Nanobody design against a clostridial Stage 0 sporulation protein A homolog

The target was the Stage 0 sporulation protein A homolog from Clostridia: MEIIICDDNLSERSLMVDYILKWASEKHLEIQINTCKDWMELAAALEGREWDIVIVSLDGVRGLDTASSAQPLSRRLIWISDLDFGVQAYRMCVSYFFMKPVSCQKMQRALECALKGQGTT

Starting nanobody (VHH), numbered sequentially and not by an antibody scheme: QVQLVESVGGLVQPGDSLRLSCAASGPEFSKQSVAWFRQVPGKEREFVSHISYTGSTKYADSVEGRFTISRDSAKRTVYLQMNTLAPEDTAAYYCAARISVGSTKLGPEDFQSWGQGTLVTVSS

This is the structural model for those sequences.
Amino acid sequence: MEIIICDDNLSERSLMVDYILKWASEKHLEIQINTCKDWMELAAALEGREWDIVIVSLDGVRGLDTASSAQPLSRRLIWISDLDFGVQAYRMCVSYFFMKPVSCQKMQRALECALKGQGTT
Amino acid sequence: QVQLVESVGGLVQPGDSLRLSCAASGPEFSKQSVAWFRQVPGKEREFVSHISYTGSTKYADSVEGRFTISRDSAKRTVYLQMNTLAPEDTAAYYCAARISVGSTKLGPEDFQSWGQGTLVTVSS
Repeated sequence: MEIIICDDNLSERSLMVDYILKWASEKHLEIQINTCKDWMELAAALEGREWDIVIVSLDGVRGLDTASSAQPLSRRLIWISDLDFGVQAYRMCVSYFFMKPVSCQKMQRALECALKGQGTT
Repeated sequence: QVQLVESVGGLVQPGDSLRLSCAASGPEFSKQSVAWFRQVPGKEREFVSHISYTGSTKYADSVEGRFTISRDSAKRTVYLQMNTLAPEDTAAYYCAARISVGSTKLGPEDFQSWGQGTLVTVSS
């Protein structure tokens, strides 16, 4: 299972990697995680291959723009924002949306909901 | 994405030692597992050594006992100490990295980030 995280907050991105590694180990899942910092890098990664989960965790309108652009290219998009974009996330049919701060419990819930939904909700 | 830079290789005599380094950029280094691969022209890349982010090591049978992989978190660098070098060790050496758990696969296709490679020549 291939996961990519787009986040320019390096401390936060490192925590998300830790939470995902812990979740996968507890669930006995084989995963690989890649990271990028912005839309330019994310777009290149999406063009090159398919990802099982795409996580966008950029703040504010940059996050909205990036999630909007990534959604049609993603099997499952998890969108994490400092702002309440819940209505926009619903309209875009993202696999899961939640507000920062990121916690282990929030990340695990998002991963499980996104995989159960198979990117169709 | 992680960027990887290998040290300069070299030309050595049989029985000599050489240490390669792989410097990894980015704050996720502490989560990176790193492998060394080598390639002789006209052949596929073959596994040499792996170190997990927790420090567990694995070696190809052909190098076990002669090669040692290690990491230095402060320098964000992985080392391959190559002892008792022989002509059959002549190859281009590549470091590769991933953030993964649960995988025991150590093929070239199982790694996404690669260095540019460095040539090691052991004269015959």

All structures and binding outcomes here were predictions drawn from modeled interfaces, not measurements.

The first mutant carried Gly102→Pro and Ser103→Asn in the binder's CDR3 and was predicted to bind far worse than the starting design. Gly102 had only grazed target Leu29 and Glu30, while Ser103 had rested against Glu30 and hydrogen-bonded to it. The mutant could not be placed reliably on the target. Proline may have restricted the loop's shape, or asparagine may have disrupted the hydrogen bond. The starting design remained the template for further edits.

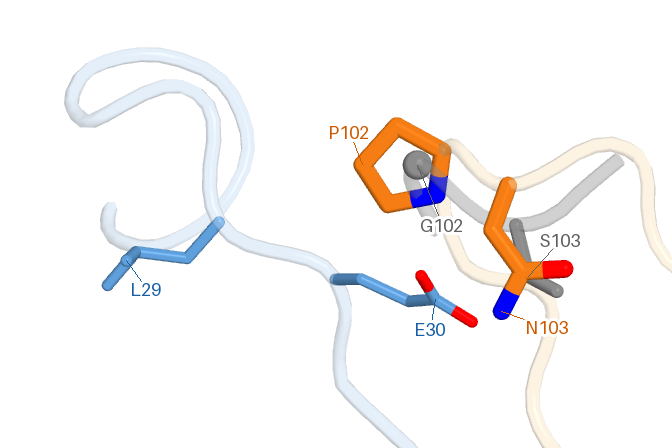
Binder Gly102→Pro and Ser103→Asn overlaid on the template's pose, with old side chains gray, new ones orange, and target Leu29 and Glu30 blue. These views use one predicted model apiece and draw its polar contacts as dashes; a bond that most other predictions lack is treated as absent in the text.

Ile99→Ser, Ser100→Val and Lys105→Gln, all in CDR3, greatly reduced predicted binding. Ile99 had packed against target Val17, Leu21 and Ile33 and paired its backbone with that of Ile33. Ser100 had lain against target Gln32, and Lys105 had scarcely reached Glu30. No dependable pose emerged. Taking a large nonpolar side chain from a hydrophobic patch was a likely cause, although that edit was not tested alone.

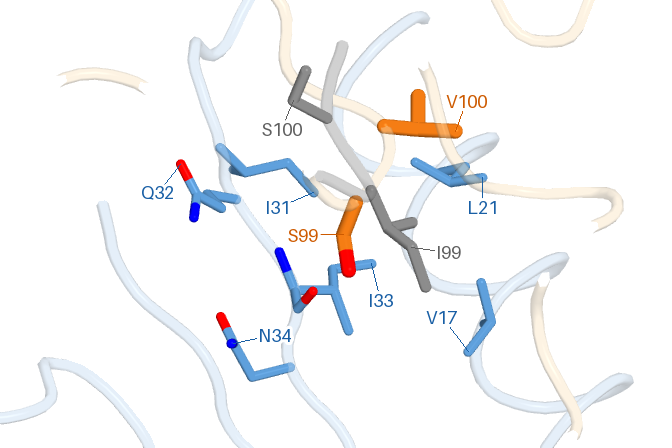
Binder Ile99→Ser and Ser100→Val overlaid on the template's pose, near target Val17, Leu21, Gln32 and Ile33.

With Gly102→His, Lys105→Asn and Asp110→Leu in CDR3, the nanobody was a much poorer predicted binder. The original residues had made only glancing contact: Gly102 with target Leu29 and Glu30, Lys105 with Glu30, and Asp110 with Gln32. The mutant had no well-defined pose, and those marginal contacts did not explain so large a loss.

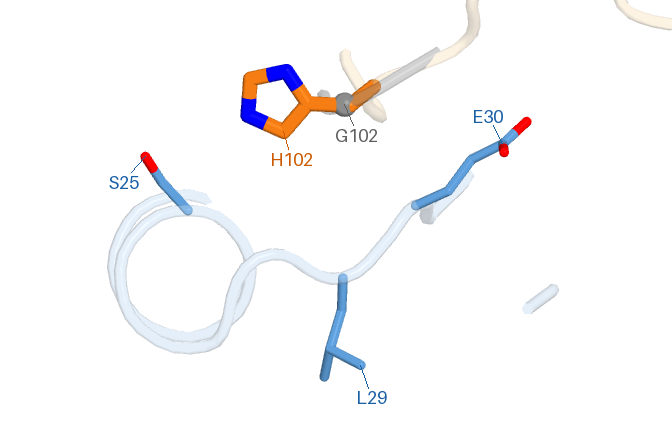
Binder Gly102→His overlaid on the template's pose, beside target Ser25, Leu29 and Glu30.

A mutant combining Glu28→Asp in CDR1 with Ile99→Leu and Gly102→Leu in CDR3 underperformed badly in silico. In the template, Glu28 formed a salt bridge with target Arg13, and Ile99 covered the hydrophobic patch. Aspartate kept the charge with less reach, leucine at 99 moved the side chain's branch point, and leucine at 102 added bulk near target Leu29. Any of these might have mattered, but the mutant's placement was too uncertain to tell.

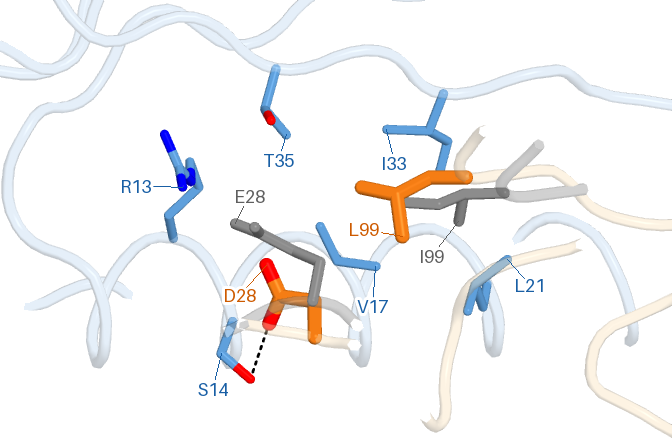
Binder Ile99→Leu and Glu28→Asp with target Arg13, Val17, Leu21 and Ile33.

Glu28→Asp was next combined with Tyr53→Ile in CDR2 and Gly102→Ala, and predicted binding was sharply reduced. Tyr53 had held no consistent contact with the target and Gly102 only a faint one, leaving the salt bridge from Glu28 to target Arg13 as the clearest interaction at stake. Without a trustworthy pose, the cause remained unresolved.

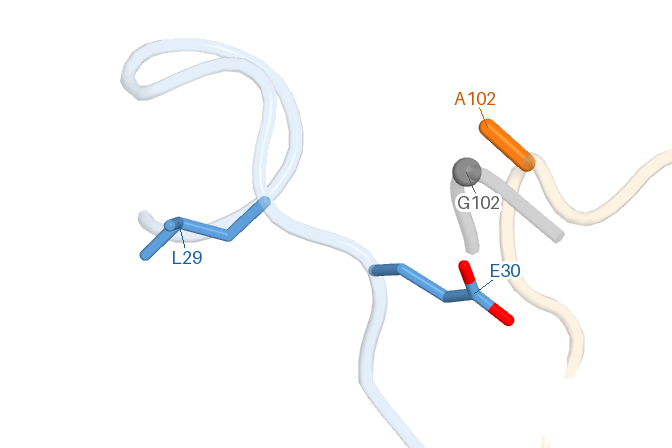
Binder Gly102→Ala overlaid on the template's pose, next to target Leu29 and Glu30.

The Ser100→Glu and Asp110→Ser mutant was predicted to bind far worse. Both binder positions had faced target Gln32, with Ser100 packed against it and Asp110 just brushing it. Together the edits moved a negative charge into the stretch of CDR3 that paired with the target's strand. A long, charged side chain may have fitted poorly there, though no reliable complex was available to confirm it.

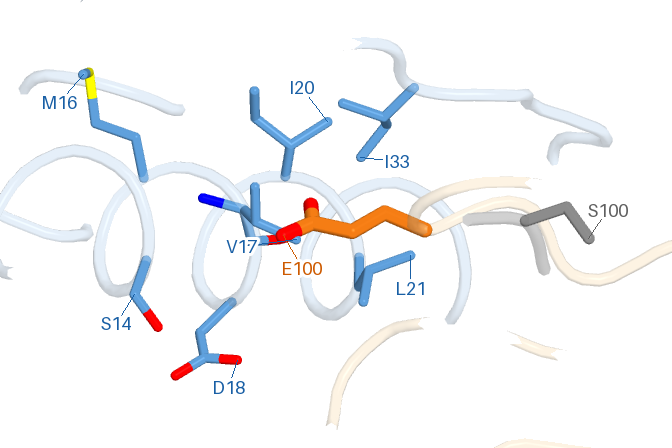
Binder Ser100→Glu overlaid on the template's pose, with target Val17, Asp18, Leu21 and Ile33.

Ser100→Met, Ser103→Tyr and Asp110→Phe produced a much poorer predicted binder. The serines had supplied compact contacts with target Gln32 and Glu30, respectively, and Asp110 had sat at the fringe of Gln32. The mutant found no settled position, perhaps because bulky, largely nonpolar groups suited these polar target side chains poorly.

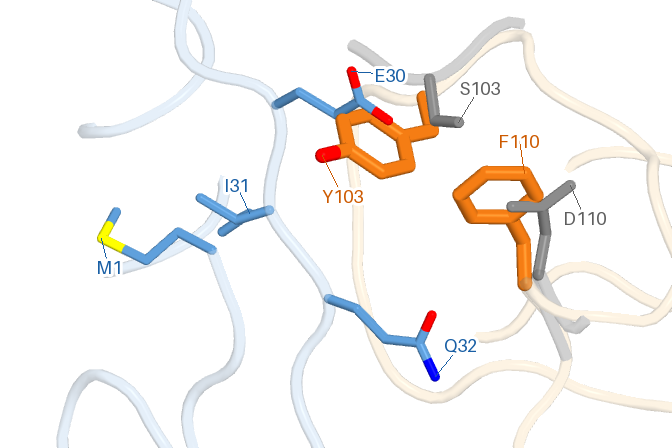
Binder Ser103→Tyr and Asp110→Phe overlaid on the template's pose, near target Glu30, Ile31 and Gln32.

Predicted binding was reduced by Glu28→Asp, Ser100→Thr and Ser103→Leu, though less severely than in the preceding mutants. Leucine lacked the hydroxyl with which Ser103 could bond to target Glu30, threonine added a methyl group near Gln32, and aspartate shortened the reach toward Arg13. Loss of the hydrogen bond was a plausible contributor, but the pose was again uncertain. The starting design was still the template.

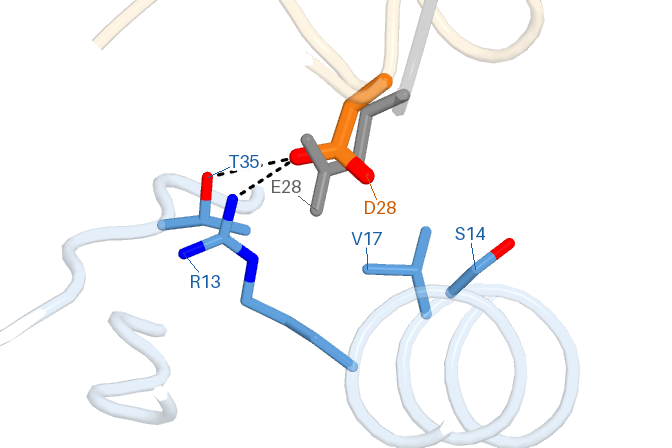
Binder Glu28→Asp with target Arg13, Ser14, Val17 and Thr35.

Gly102→Asn and Leu106→Tyr, both in CDR3, improved predicted binding. Where glycine had hardly touched the target, Asn102 packed against Leu29 and Glu30 and hydrogen-bonded to the Leu29 backbone. Neither leucine nor tyrosine at 106 made a steady target contact. Elsewhere in the binder, Ser103 let go of target Glu30, Thr104 bonded to that residue through both backbone and side chain, and Tyr53 came to rest on target Leu21.

Asparagine's short amide is well suited to bonding with exposed backbone, which may explain why this mutant fared better than those with proline, histidine, leucine or alanine at 102. All had carried other edits, however, and an indirect contribution from Tyr106 could not be excluded. Both edits entered the template.

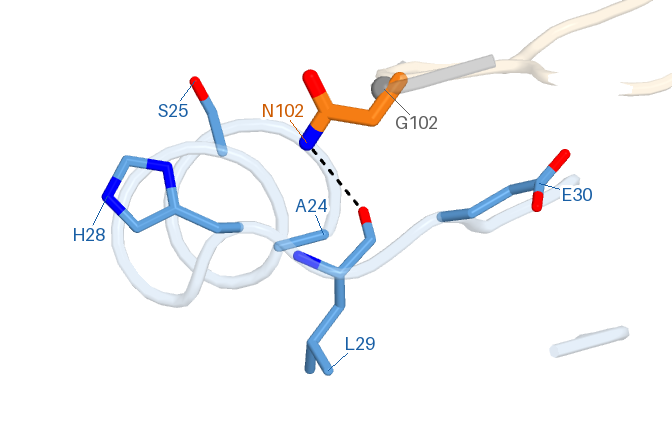
Binder Gly102→Asn beside target His28, Leu29 and Glu30.

On that template, Tyr53→Ser and Asp110→Tyr reduced predicted binding greatly. Tyr53 had been lying against target Leu21, and the backbone of Asp110 had been hydrogen-bonded to target Gln32. Serine was probably too small to replace the ring's packing, and tyrosine at 110 may have disturbed the loop. The mutant gave no credible pose, and neither edit was kept.

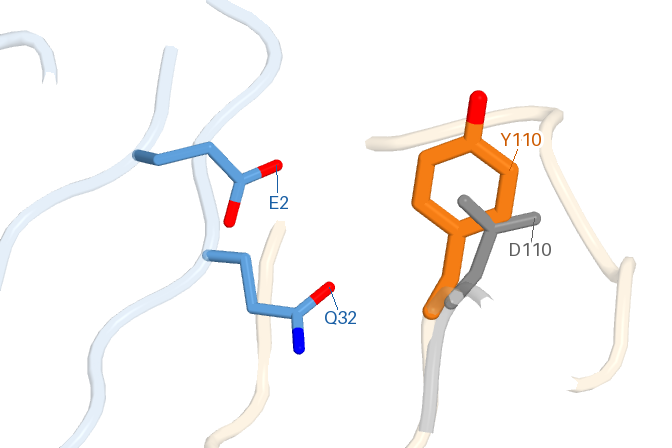
Binder Asp110→Tyr overlaid on the template's pose, with target Glu2 and Gln32.

A mutant bearing Glu28→Asp and Lys31→Phe in CDR1 and Gln112→Ala in CDR3 outperformed the template in silico. Asp28 kept the salt bridge with target Arg13 and added a hydrogen bond to Ser14. Lys31 had packed against target Val17, Asp18 and Leu21 and formed a salt bridge with Asp18. Phe31 gave up that charge pairing but covered the same residues and Ser14 as well. Gln112, which by then lay against target Asn34, became an alanine that only skimmed it.

A broad ring may have suited this helix face better than a flexible lysine, although its effect was not isolated. The result also showed that Asp28, previously seen only in poorer predicted binders, could be accommodated. All three edits were carried forward.

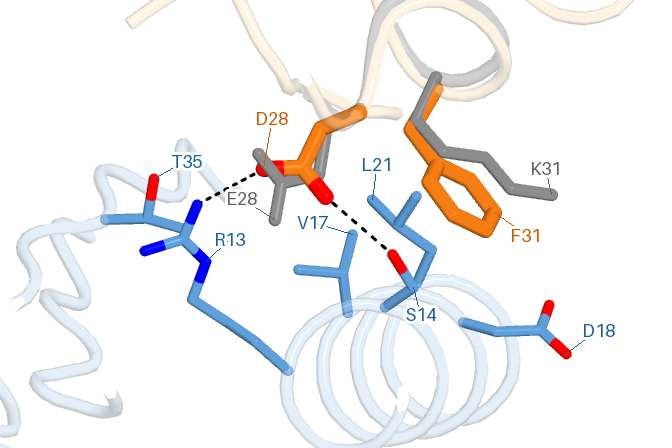
Binder Lys31→Phe and Glu28→Asp with target Arg13, Ser14, Val17, Asp18 and Leu21.

Asp28→Glu, a reversion, together with Asp110→His gave a better predicted binder. Glu28 retained the salt bridge with target Arg13 and hydrogen-bonded to Thr35 in place of Ser14. His110 made the same backbone hydrogen bond to target Gln32 as aspartate had. Glutamate's longer reach may have helped, as may the removal of a negative charge near a target strand flanked by acidic residues, but the contacts did not settle the question. This mutant became the template.

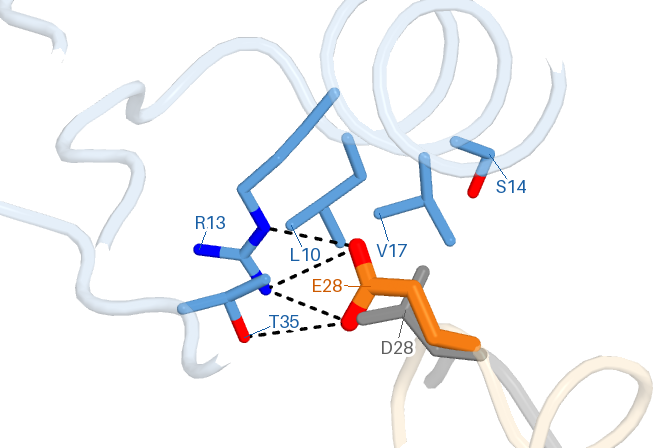
Binder Asp28→Glu with target Arg13, Ser14 and Thr35.

With Phe31→Tyr and Tyr53→Asp, the nanobody was predicted to bind far worse. Phe31 and Tyr53 had both leaned on target Leu21, with Phe31 extending along the helix to Ser14. The mutant could not be positioned with any certainty. Aspartate at 53 would have traded aromatic packing for a charge beside a hydrophobic residue, a reading consistent with the earlier serine mutant, though the added hydroxyl at 31 might also have hurt. The template was retained.

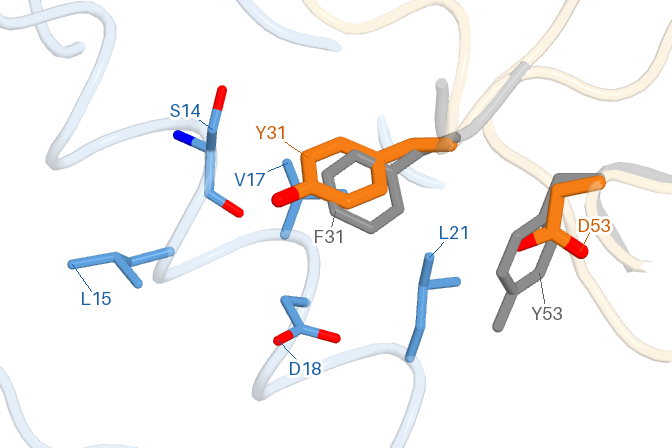
Binder Phe31→Tyr and Tyr53→Asp overlaid on the template's pose, near target Ser14, Val17, Asp18 and Leu21.

The CDR3 edits Val101→Tyr and Ser103→Arg reduced predicted binding. Val101 had nestled among target Leu21, Ala24 and Ile31. Tyr101 kept the backbone pairing with Ile31, but its ring lay against Ala24, Ser25, His28 and Leu29 instead. Arg103 bonded through its backbone to target Glu30, which Ser103 had only grazed. Meanwhile, binder Asn102 lost its hydrogen bond and packing with target Leu29, and binder Arg98 lost its packing against target Gln32. The ring was probably too large for valine's site and displaced the loop, though arginine may have contributed. Neither edit was adopted.

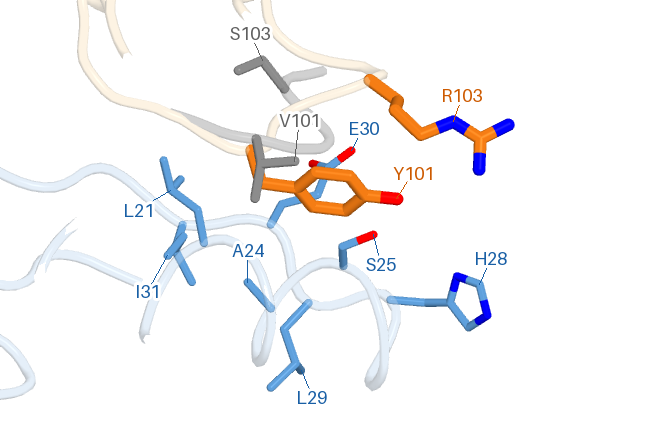
Binder Val101→Tyr and Ser103→Arg with target Leu21, Ala24, Leu29, Glu30 and Ile31.

A mutant with Phe31→Leu in CDR1 and Arg98→Ile in CDR3 underperformed by a wide margin in silico. Phe31 had spanned target Ser14, Val17, Asp18 and Leu21, and Arg98 had lain along target Gln32. Leucine offered less surface to the helix, and the short, branched isoleucine may have been a poor substitute beside a polar glutamine. No reliable pose distinguished these possibilities, and the template stood.

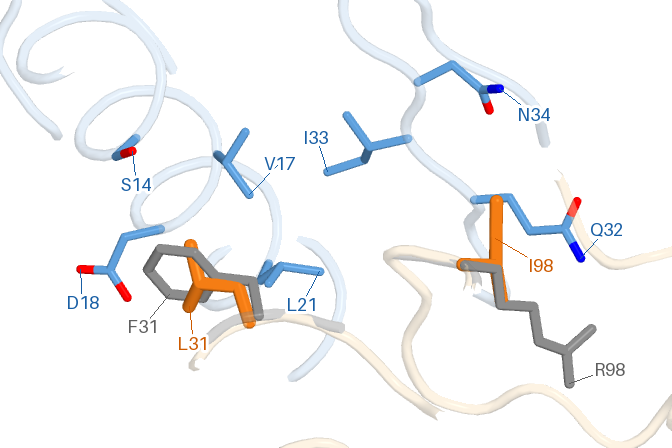
Binder Phe31→Leu and Arg98→Ile with target Val17, Asp18, Leu21 and Gln32.

The best design overall carried Lys31→Phe, Gly102→Asn, Leu106→Tyr, Asp110→His and Gln112→Ala, with position 28 back at its original glutamate. It was predicted to bind far better than the starting nanobody, and its interface was modeled with confidence.

Final sequence: QVQLVESVGGLVQPGDSLRLSCAASGPEFSFQSVAWFRQVPGKEREFVSHISYTGSTKYADSVEGRFTISRDSAKRTVYLQMNTLAPEDTAAYYCAARISVNSTKYGPEHFASWGQGTLVTVSS

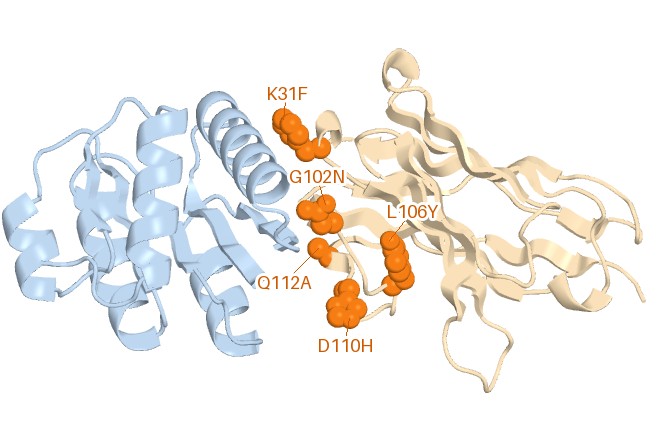
The final complex, with the target pale blue, the binder pale orange and side chains that differ from the start shown as orange spheres.

The predictions favored a binder that covered the target's hydrophobic helix face and paired with the neighboring strand. Binder Ile99 and Val101 did both, bonding to the backbones of target Ile33 and Ile31 while their branched aliphatic side chains packed around Leu21. Aromatic rings at binder positions 31 and 53 completed that cover. Around it, the preferred contacts were polar: an acidic residue at 28 for target Arg13, a short amide at 102 for the Leu29 backbone, and a small hydroxyl-bearing residue at 104 for Glu30. Binder Arg98, a compact Ser100 and the backbone of His110 met target Gln32.

The predictions argued against small or charged replacements for binder Tyr53, serine at 99, a large ring at 101, larger side chains at 100 and 103, and proline or aliphatic side chains at 102. Mutants with leucine, phenylalanine or tyrosine at 110 also fared poorly, as did those carrying even conservative replacements for Phe31 or Ile99. Because every mutant combined edits, each preference remained an inference about which change had mattered.